# Minibinder design against a Bacteroidota molybdopterin-binding protein

Target, a molybdopterin-binding protein from Bacteroidota: MKETTTVLLFSLLFSCALTAQRVPVPTDSIRIFGMIDSIFTVSFEEIARNDKSDLENFKVTNHRGEFKKEYKNVKGVKLLKILEKIKIGVGKPRELSEYYLIFKASDGYAVVFSWNEIFNTEIGQSLYIVTEVDGKNLAENSDRILAISTKDFITGRRHIKNLSSIEVKRI

Starting binder: DDFEDDPPQLLSPKEQQQRLLRIIRRYQALYEAAGGDAAGRRRVLQRMARRLYQSGYMLQYAMVRAALQ

Computed backbone of the complex, before any changes:
């Protein structure tokens, strides 16, 4: 590989970087699959038919705890309403402690929750799919399907725009 | 700097562009520092491709991969 080829490569990389950006792709449903008895999909419309919670204002922070943005006048559906439909076929109940869930966005961003974190701690009770911000339905928002974890100390880590799937796996 | 450690979804479009430019500048400098070491330069591009892939910059990843052919 010669210097001429290298100059062209880096010049093209810089040129493309100046004009290209990642564009979010809103999602309309969540596919739930993996080591579960039955794979299923739930649409944003189905989620939005559930009872809504009125949430406190939700501040999103970066990894250093610094303010990034705030959602006001927030309504959401408890994610447990969806996740409780998951059936994991285990021989003994203690095997569930080896299971975890990968929440993945359409752009590939992914985070993990353990089965215990969701079903056996306060964190699971504090997961929401956001349905409304400032009186406006999230159906018209490019961030849909938006999931938040309201009891995290560093909230930006599990602030998930465009959630597309939840995969259940075992260690 | 700071936004290298943040989730990509928290970055504004401007911040994402700045992060990408910093990655490109860093690996360009490393590539130039390897000088005439062809194996070293190849390793720099391989590491760059991995960093671009892990950061979600798939167009730039593909460009670096093509140069490694």
């Amino acid at each position: 590989m010669k210097e001429t080829t290298t100059v062209l490569l880096f010049s093209l990389l810089f040129s493309c970087a100046l004009t290209a950006q990642r564009v979010p792709v809103p999602t309309d449903s969540i596919r739930i699959f993996g080591m579960i008895d039955s794979i299923f999909t739930v649409s944003f419309e189905e989620i939005a038919r559930n009872d809504k919670s009125d949430l406190e204002n939700f501040k999103v922070t970066n990894h250093r705890g610094e303010f990034k943005k705030e959602y006001k006048n927030v309504k959401g559906v408890k994610l447990l309403k969806i996740l409780e439909k998951i059936k994991i076929g285990v021989g003994k109940p203690r095997e569930l402690s080896e299971y975890y869930l990968i929440f993945k966005a359409s752009d590939g961003y992914a985070v993990v929750f353990s089965w215990n974190e969701i079903f056996n701690t306060e964190i699971g009770q504090s997961l929401y799919i956001v349905t409304e911000v400032d009186g406006k339905n999230l159906a018209e928002n490019s961030d849909r399907i938006l999931a938040i974890s309201t009891k995290d100390f560093i909230t930006g880590r599990r602030h998930i725009k465009n959630l597309s799937s939840i995969e259940v796996k075992r260690i | 700097d700071d936004f290298e450690d943040d989730p990509p979804q928290l970055l504004s479009p401007k911040e994402q562009q700045q992060r990408l430019l910093r990655i490109i500048r860093r690996y360009q400098a490393l590539y130039e520092a390897a000088g005439g070491d062809a194996a070293g330069r190849r390793r720099v591009l391989q590491r760059m491709a991995r960093r671009l892939y892990q950061s979600g910059y798939m167009l730039q990843y593909a460009m670096v991969r093509a140069a490694l052919q």

All structures and binding outcomes here are computed predictions, with no affinity measurements behind them.

## Trial 1: Arg41Gln

Arg41, in the binder's second helix, only grazed target Glu3. The predicted effect of Arg41Gln was that binding got neither stronger nor weaker, so the starting design remained the parent. Gln41 found no lasting partner, while binder Tyr57 picked up target Gln21. The arginine's charge apparently contributed little.

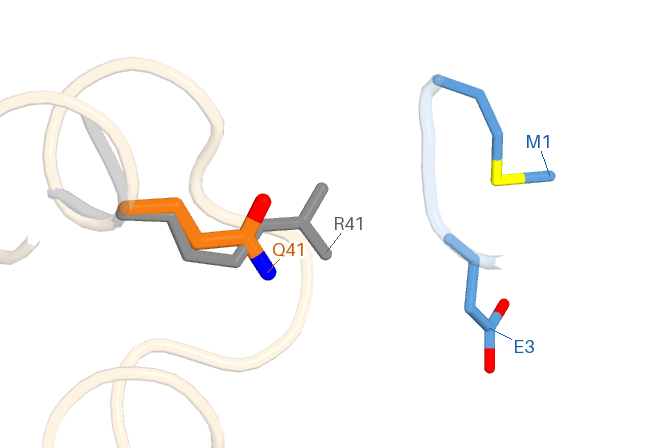
Arg41Gln near target Met1 and Glu3, with the old side chain gray, the new one orange and target residues blue. Dashes in these pictures mark polar contacts in a single prediction; the text follows the consensus of the predictions, so the two can differ.

## Trial 2: Gly56Ser

Gly56, in the loop between the binder's second and third helices, had no stable target contact. For this binder, Gly56Ser was predicted to hinder binding severely. The variant could not be placed reliably on the target. Contacts did not explain this, but the turn may need a backbone shape that glycine adopts most easily.

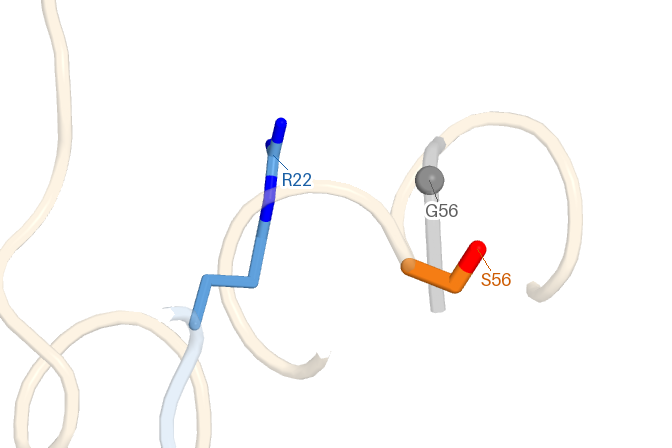
Gly56Ser overlaid on the parent's pose, near target Arg22.

## Trial 3: Ile24Tyr

Ile24, in the binder's first helix, packed against target Leu13 and Phe14. The computed verdict on Ile24Tyr was that it destabilized binding. Tyr24 kept both partners and the backbone of binder Asp2 gained a hydrogen bond to target His63. However, binder Leu20, Met48 and Met63 lost target Ala17, Leu13 and Cys16, respectively. The larger ring probably pushed the surrounding helices out of close contact.

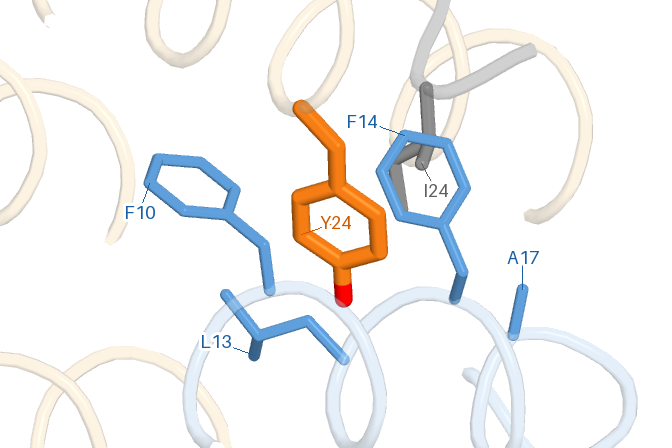
Ile24Tyr beside target Phe10, Leu13, Phe14 and Ala17.

## Trial 4: Glu15Val

Glu15, in the binder's first helix, formed a salt bridge with target Lys68. The prediction placed Glu15Val far below the parent, and no dependable binding pose emerged. Valine cannot pair with lysine and is less suited to a helix, and either drawback could have mattered.

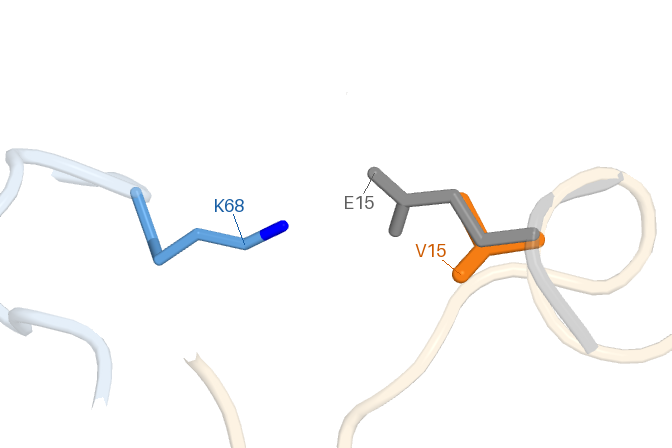
Glu15Val overlaid on the parent's pose, near target Lys68.

## Trial 5: Pro7Asn and Arg41Val

Pro7, in the binder's N-terminal loop, rested on target Tyr109, and binder Arg41 lay at the fringe of target Glu3. The predicted effect of Pro7Asn with Arg41Val was stronger binding, and the pair became the new parent.

Asn7 kept Tyr109 and added hydrogen bonds to the backbone of target Gly156 and His159, while Val41 merely brushed target Thr6. Binder Gln9, Leu10 and Leu45 gained packing with target Asp107, His159 and Met1, respectively, although binder Tyr31 lost its hydrogen bond to Thr6. Asparagine's amide, able to donate hydrogen bonds as proline cannot, was a plausible source of the gain, but neither swap was tried alone.

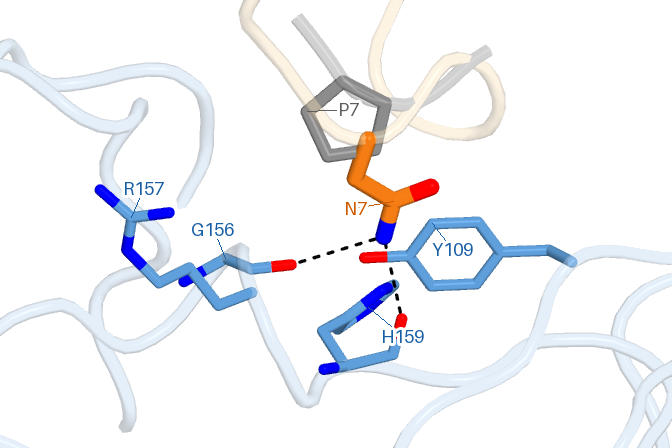
Pro7Asn among target Tyr109, Gly156, Arg157 and His159.

## Trial 6: Tyr27Met and Tyr57Glu

Tyr27, in the binder's first helix, lightly touched target Phe10, and binder loop residue Tyr57 lay against target Arg22. Together, Tyr27Met and Tyr57Glu were predicted to hinder binding greatly. The model settled on no convincing pose. Losing the rings may have disturbed the interface or the binder's own fold, and the swaps' effects could not be separated.

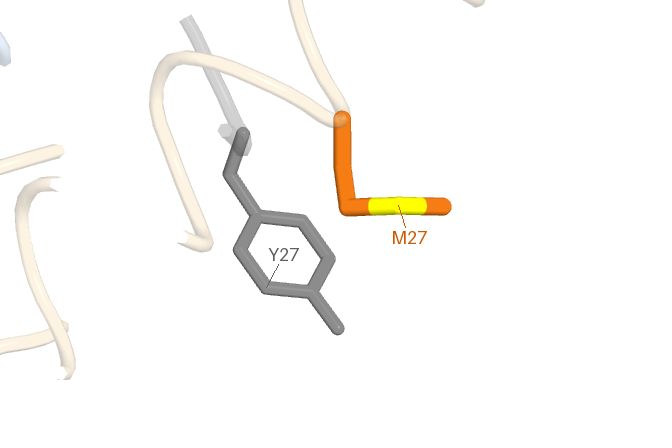
Tyr27Met overlaid on the parent's pose, with no target residue close enough to draw.

## Trial 7: Tyr31Phe

Tyr31, in the binder's first helix, packed against target Thr6 and Phe10. Tyr31Phe was computed to be neutral for binding and was not kept. Phe31 held both contacts and reached target Val7. Binder Tyr27 settled onto target Phe10, while binder Ala67 lost target Met1. The hydroxyl seemed dispensable, consistent with its hydrogen bond having already gone.

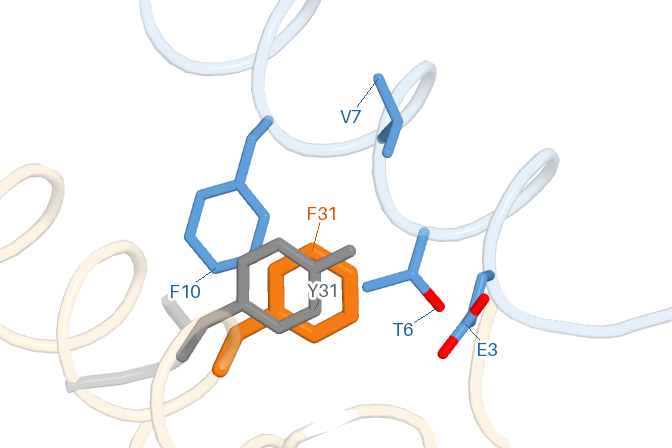
Tyr31Phe beside target Glu3, Thr6, Val7 and Phe10.

## Trial 8: Asn7Phe

Binder loop residue Asn7 touched target Tyr109 and hydrogen-bonded to the backbone of target Gly156 and His159. Modelling put Asn7Phe far below the parent, with no trustworthy pose. Phenylalanine's side chain cannot make those bonds, and it was probably too bulky for a site that had accepted proline.

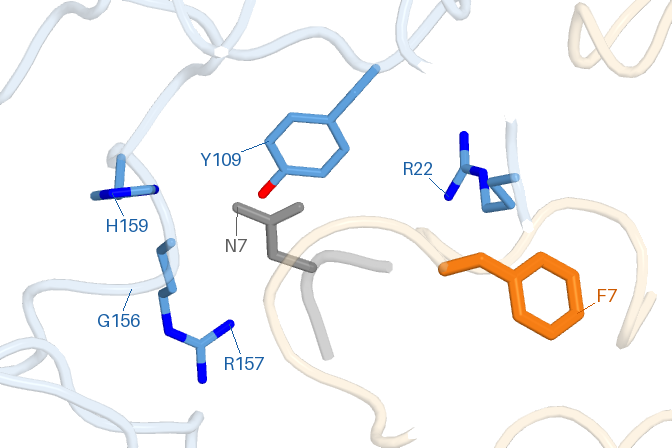
Asn7Phe overlaid on the parent's pose, near target Tyr109, Gly156 and His159.

## Trial 9: Tyr31Thr

Binder Tyr31 still lay against target Thr6 and Phe10. The expected effect of Tyr31Thr was that binding got stronger, and the swap was carried forward. Thr31 kept Phe10, which binder Tyr27 now also packed against. Because Tyr27 had done the same in the neutral phenylalanine variant, that contact did not explain the gain. A smaller side chain may have let the helices sit together more easily.

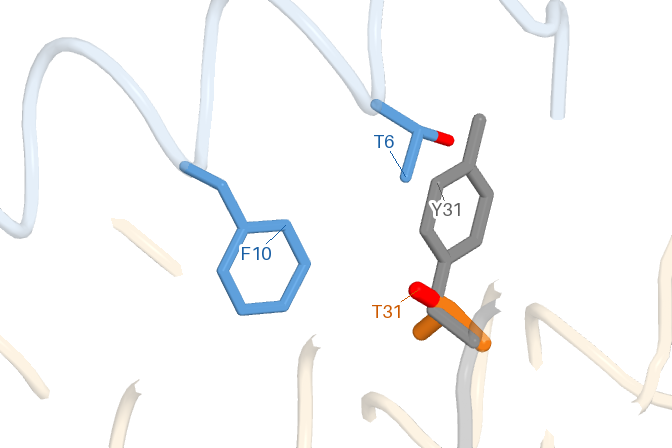
Tyr31Thr beside target Thr6 and Phe10, with the old binder overlaid on the new pose.

## Trial 10: Ile24Val

Binder Ile24 now nestled among target Phe10, Leu13 and Phe14. For this binder, Ile24Val was predicted to hinder binding. Val24 touched the same residues, so the loss may have come from looser filling of the space by a side chain one carbon smaller. With tyrosine also faring worse, the site appeared selective for size.

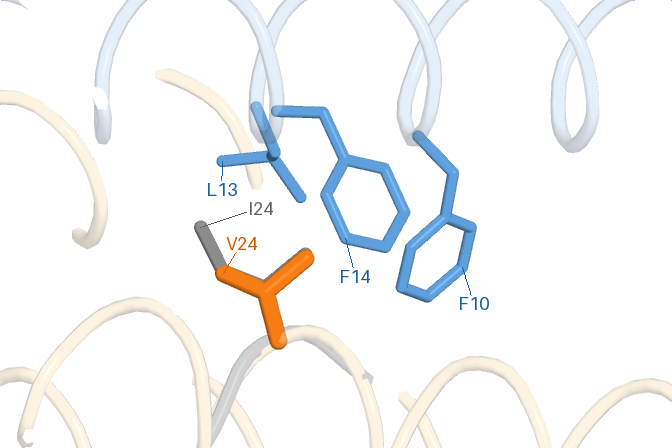
Ile24Val among target Phe10, Leu13 and Phe14, with the old binder overlaid on the new pose.

## Trial 11: Gln60His

Gln60, in the binder's third helix, packed against target Leu13. The computed verdict on Gln60His was that it stabilized binding, making this variant the parent. His60 kept that packing, hydrogen-bonded to the Leu13 backbone and reached target Cys16. The imidazole probably suited the spot by combining a flat packing face with a well-placed polar group.

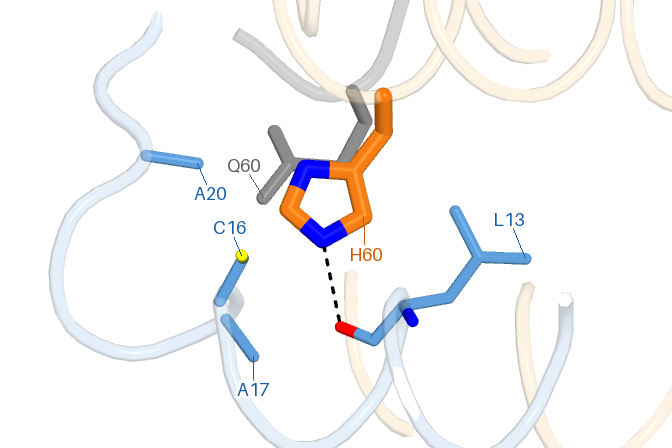
Gln60His beside target Leu13, Cys16, Ala17 and Ala20.

## Trial 12: Asp2Asn and Val64Leu

Asp2, in the binder's N-terminal loop, formed a salt bridge with target Arg64. Binder Val64, in the third helix, touched target Leu13. The prediction placed Asp2Asn with Val64Leu below the parent. Asn2 had no lasting contact, Leu64 only grazed target Leu9, and binder Met48 lost Leu13. The missing charge, the disturbed packing or both could have been responsible.

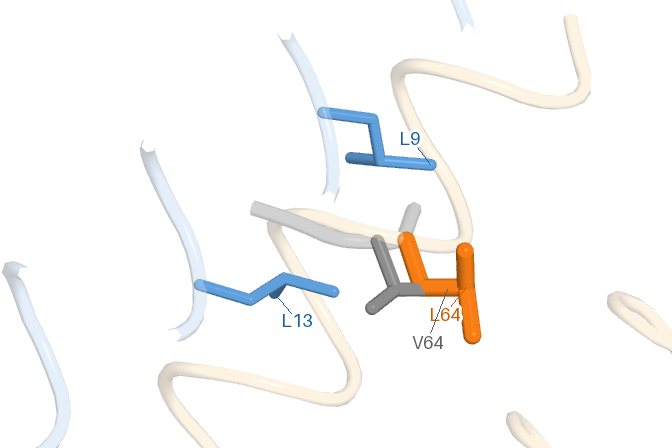
Val64Leu near target Leu9 and Leu13.

## Trial 13: Asn7Leu

Binder Asn7 linked the N-terminal loop to target Tyr109, Gly156 and His159. The predicted effect of Asn7Leu was much weaker binding. Leu7 made no stable contact, and binder Asp5, Gln9 and Glu15 lost interactions with target His63, Asp107 and Lys68, respectively. New contacts from binder Gly56, Tyr57 and Met58 to target Arg22 and Val23 suggested a shifted pose. Leucine is close to asparagine in size, so this site probably disfavored large nonpolar groups even without a ring.

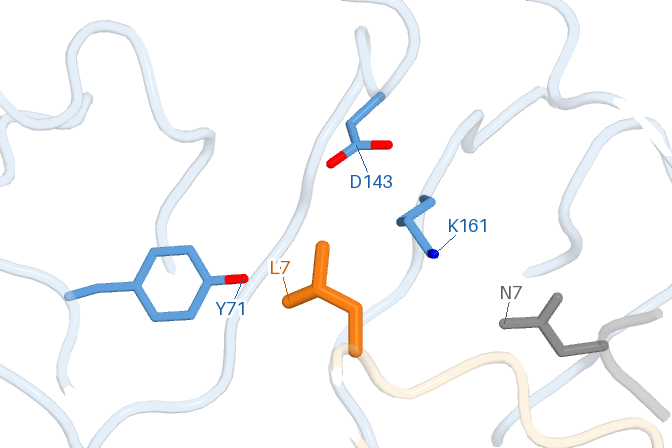
Asn7Leu with target Tyr71, Asp143 and Lys161, and the old binder overlaid on the new pose.

## Trial 14: Asp2Gln and Leu68Arg

Binder Asp2 paired with target Arg64, and Leu68, at the end of the binder's third helix, skimmed target Met1. Asp2Gln with Leu68Arg was predicted to hinder binding severely. Gln2 only brushed target Asn62, His63, Arg64 and Glu66, and Arg68 found no steady partner. Binder Asp6 lost its packing on target His63, and binder His60 lost both its packing and its hydrogen bond with target Leu13. Both swaps made the binder more positive, which may have suited this basic target poorly, but neither was isolated.

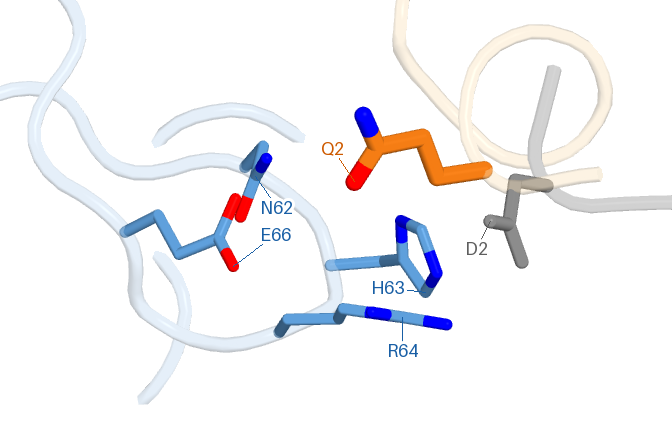
Asp2Gln near target Asn62, His63, Arg64 and Glu66.

## Trial 15: Ile24Arg

Binder Ile24 filled the space between target Phe10, Leu13 and Phe14. Ile24Arg was computed to be strongly destabilizing for binding. Arg24 lost Leu13, and binder Arg25 and Gln28 came away from Phe14. New contacts from binder Gln16 to the target Arg22 backbone and from binder Val64 to target Leu9 did not compensate. A long, charged side chain was probably costly in this hydrophobic patch.

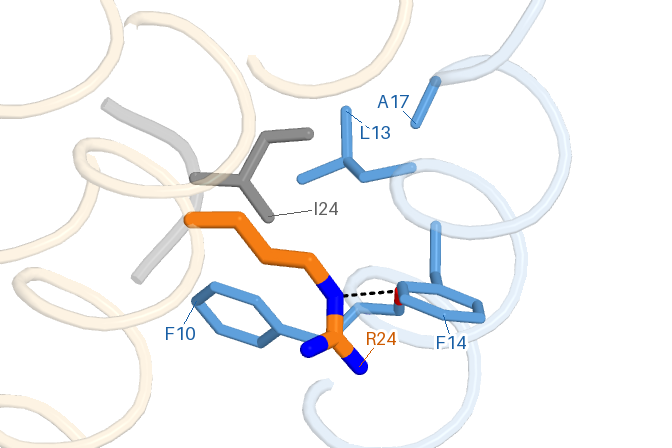
Ile24Arg beside target Phe10, Leu13, Phe14 and Ala17.

## Trial 16: Leu45Phe

Leu45, in the binder's second helix, packed against target Met1, Leu9 and Phe10. Modelling put Leu45Phe below the parent. Phe45 kept those partners and added target Thr6, so the contacts did not account for the decline. The rigid ring may have crowded a space that leucine already filled.

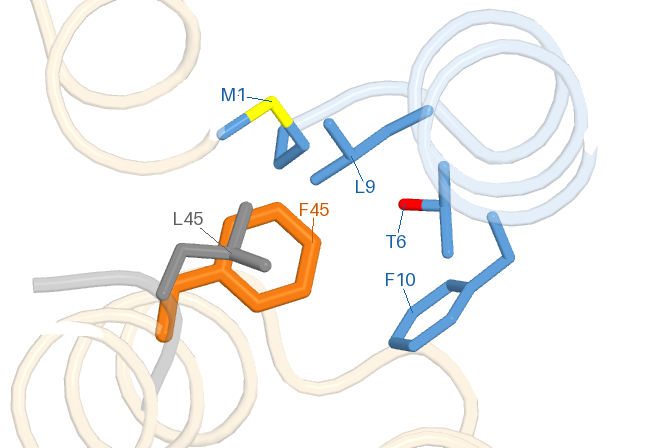
Leu45Phe among target Met1, Thr6, Leu9 and Phe10.

## Trial 17: Met63Gln

Met63, in the binder's third helix, lay across target Leu12, Leu13 and Cys16. The modelled effect of Met63Gln was that binding got weaker. Gln63 held the leucines but lost Cys16. Although similar in length, a polar amide probably matched this nonpolar surface less well than methionine's thioether.

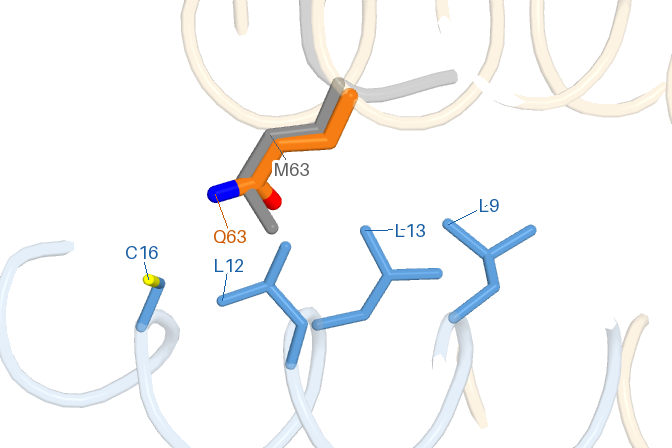
Met63Gln beside target Leu9, Leu12, Leu13 and Cys16.

## Trial 18: Asp5Glu and Leu20Lys

Binder loop residue Asp5 touched target His63, and Leu20, in the binder's first helix, packed against target Ala17. For this binder, Asp5Glu with Leu20Lys was predicted to hinder binding greatly. Glu5 kept His63, whereas Lys20 made only glancing contact with target Ala17, Ala20 and Gln21. Replacing hydrophobic packing with a charge seemed the likelier cause, though the swaps were only tried together.

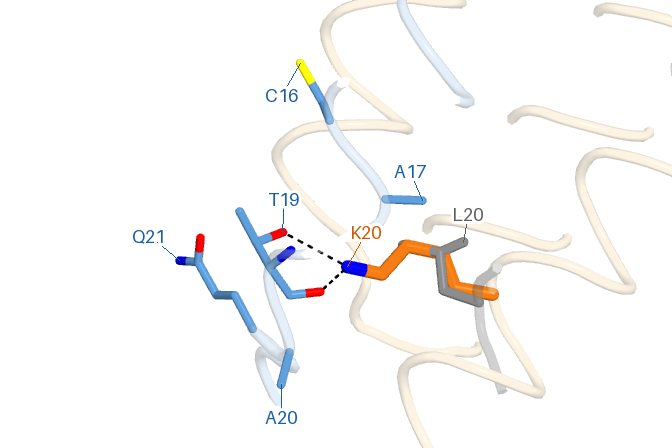
Leu20Lys near target Cys16, Ala17, Ala20 and Gln21.

## Trial 19: Gln9Glu

Gln9, in the binder's N-terminal loop, hydrogen-bonded to target Asp107 and Lys161 and packed against both, as well as target Tyr109. The prediction placed Gln9Glu far below the parent.

Glu9 formed salt bridges with target Arg22 and Lys161 but sat near the like charge of Asp107. Binder Leu10 gained target Asn62 and Lys68, and binder Tyr53 reached target Val25. Meanwhile, binder Asp2 and Glu15 lost their salt bridges, and binder Asp5 left target His63. Turning a hydrogen-bond donor into an acid beside Asp107 probably displaced the loop.

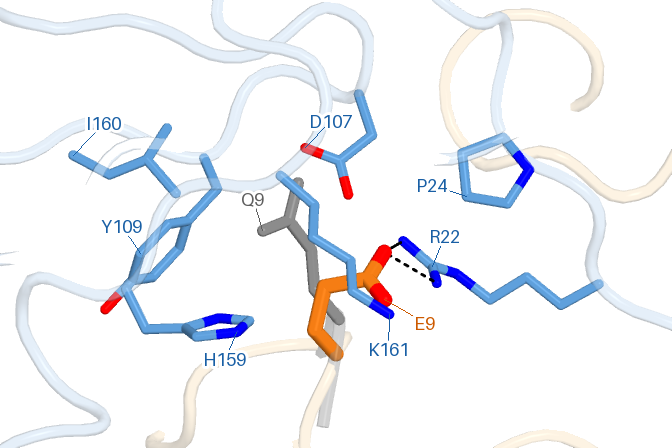
Gln9Glu among target Arg22, Asp107, Tyr109 and Lys161.

## Final design

The best design came from trial 11 and carried Pro7Asn, Tyr31Thr, Arg41Val and Gln60His. It was predicted to bind far better than the starting binder, with a confidently modelled interface.

Final binder: DDFEDDNPQLLSPKEQQQRLLRIIRRYQALTEAAGGDAAGVRRVLQRMARRLYQSGYMLHYAMVRAALQ

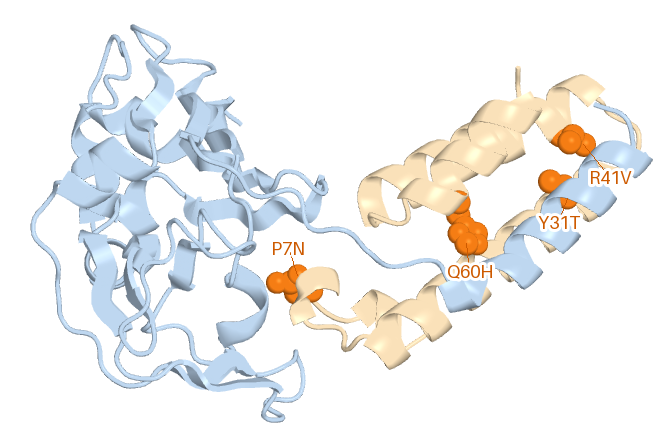
The whole final complex, with the target pale blue, the binder pale orange and the side chains that differ from the start as orange spheres.

## What this target wants

The predictions favored closely fitted hydrophobic side chains around the target's N-terminal helix, especially its Phe10, Leu13 and Phe14. On the binder, that meant isoleucine at 24, leucine at 45 and methionine at 63, supported by Leu20, Leu21, Met48 and Val64. Histidine at 60 added a hydrogen bond to the target backbone, and threonine did better than an aromatic ring at 31.

In the binder's N-terminal region, the predictions favored specific polar partners: asparagine at 7 for the target Gly156 and His159 backbone, neutral glutamine at 9 for target Asp107 and Lys161, and glutamate at 15 for target Lys68. Binder Asp6 hydrogen-bonded to target His63 but was never varied. Binder Asp2 paired with target Arg64, though it was changed only alongside other swaps.

The models argued against large nonpolar residues at binder position 7, an acid at 9, valine at 15 and serine in place of Gly56. They also disfavored resizing or charging 24, enlarging 45 and putting a polar amide at 63, even when most of the original contacts survived.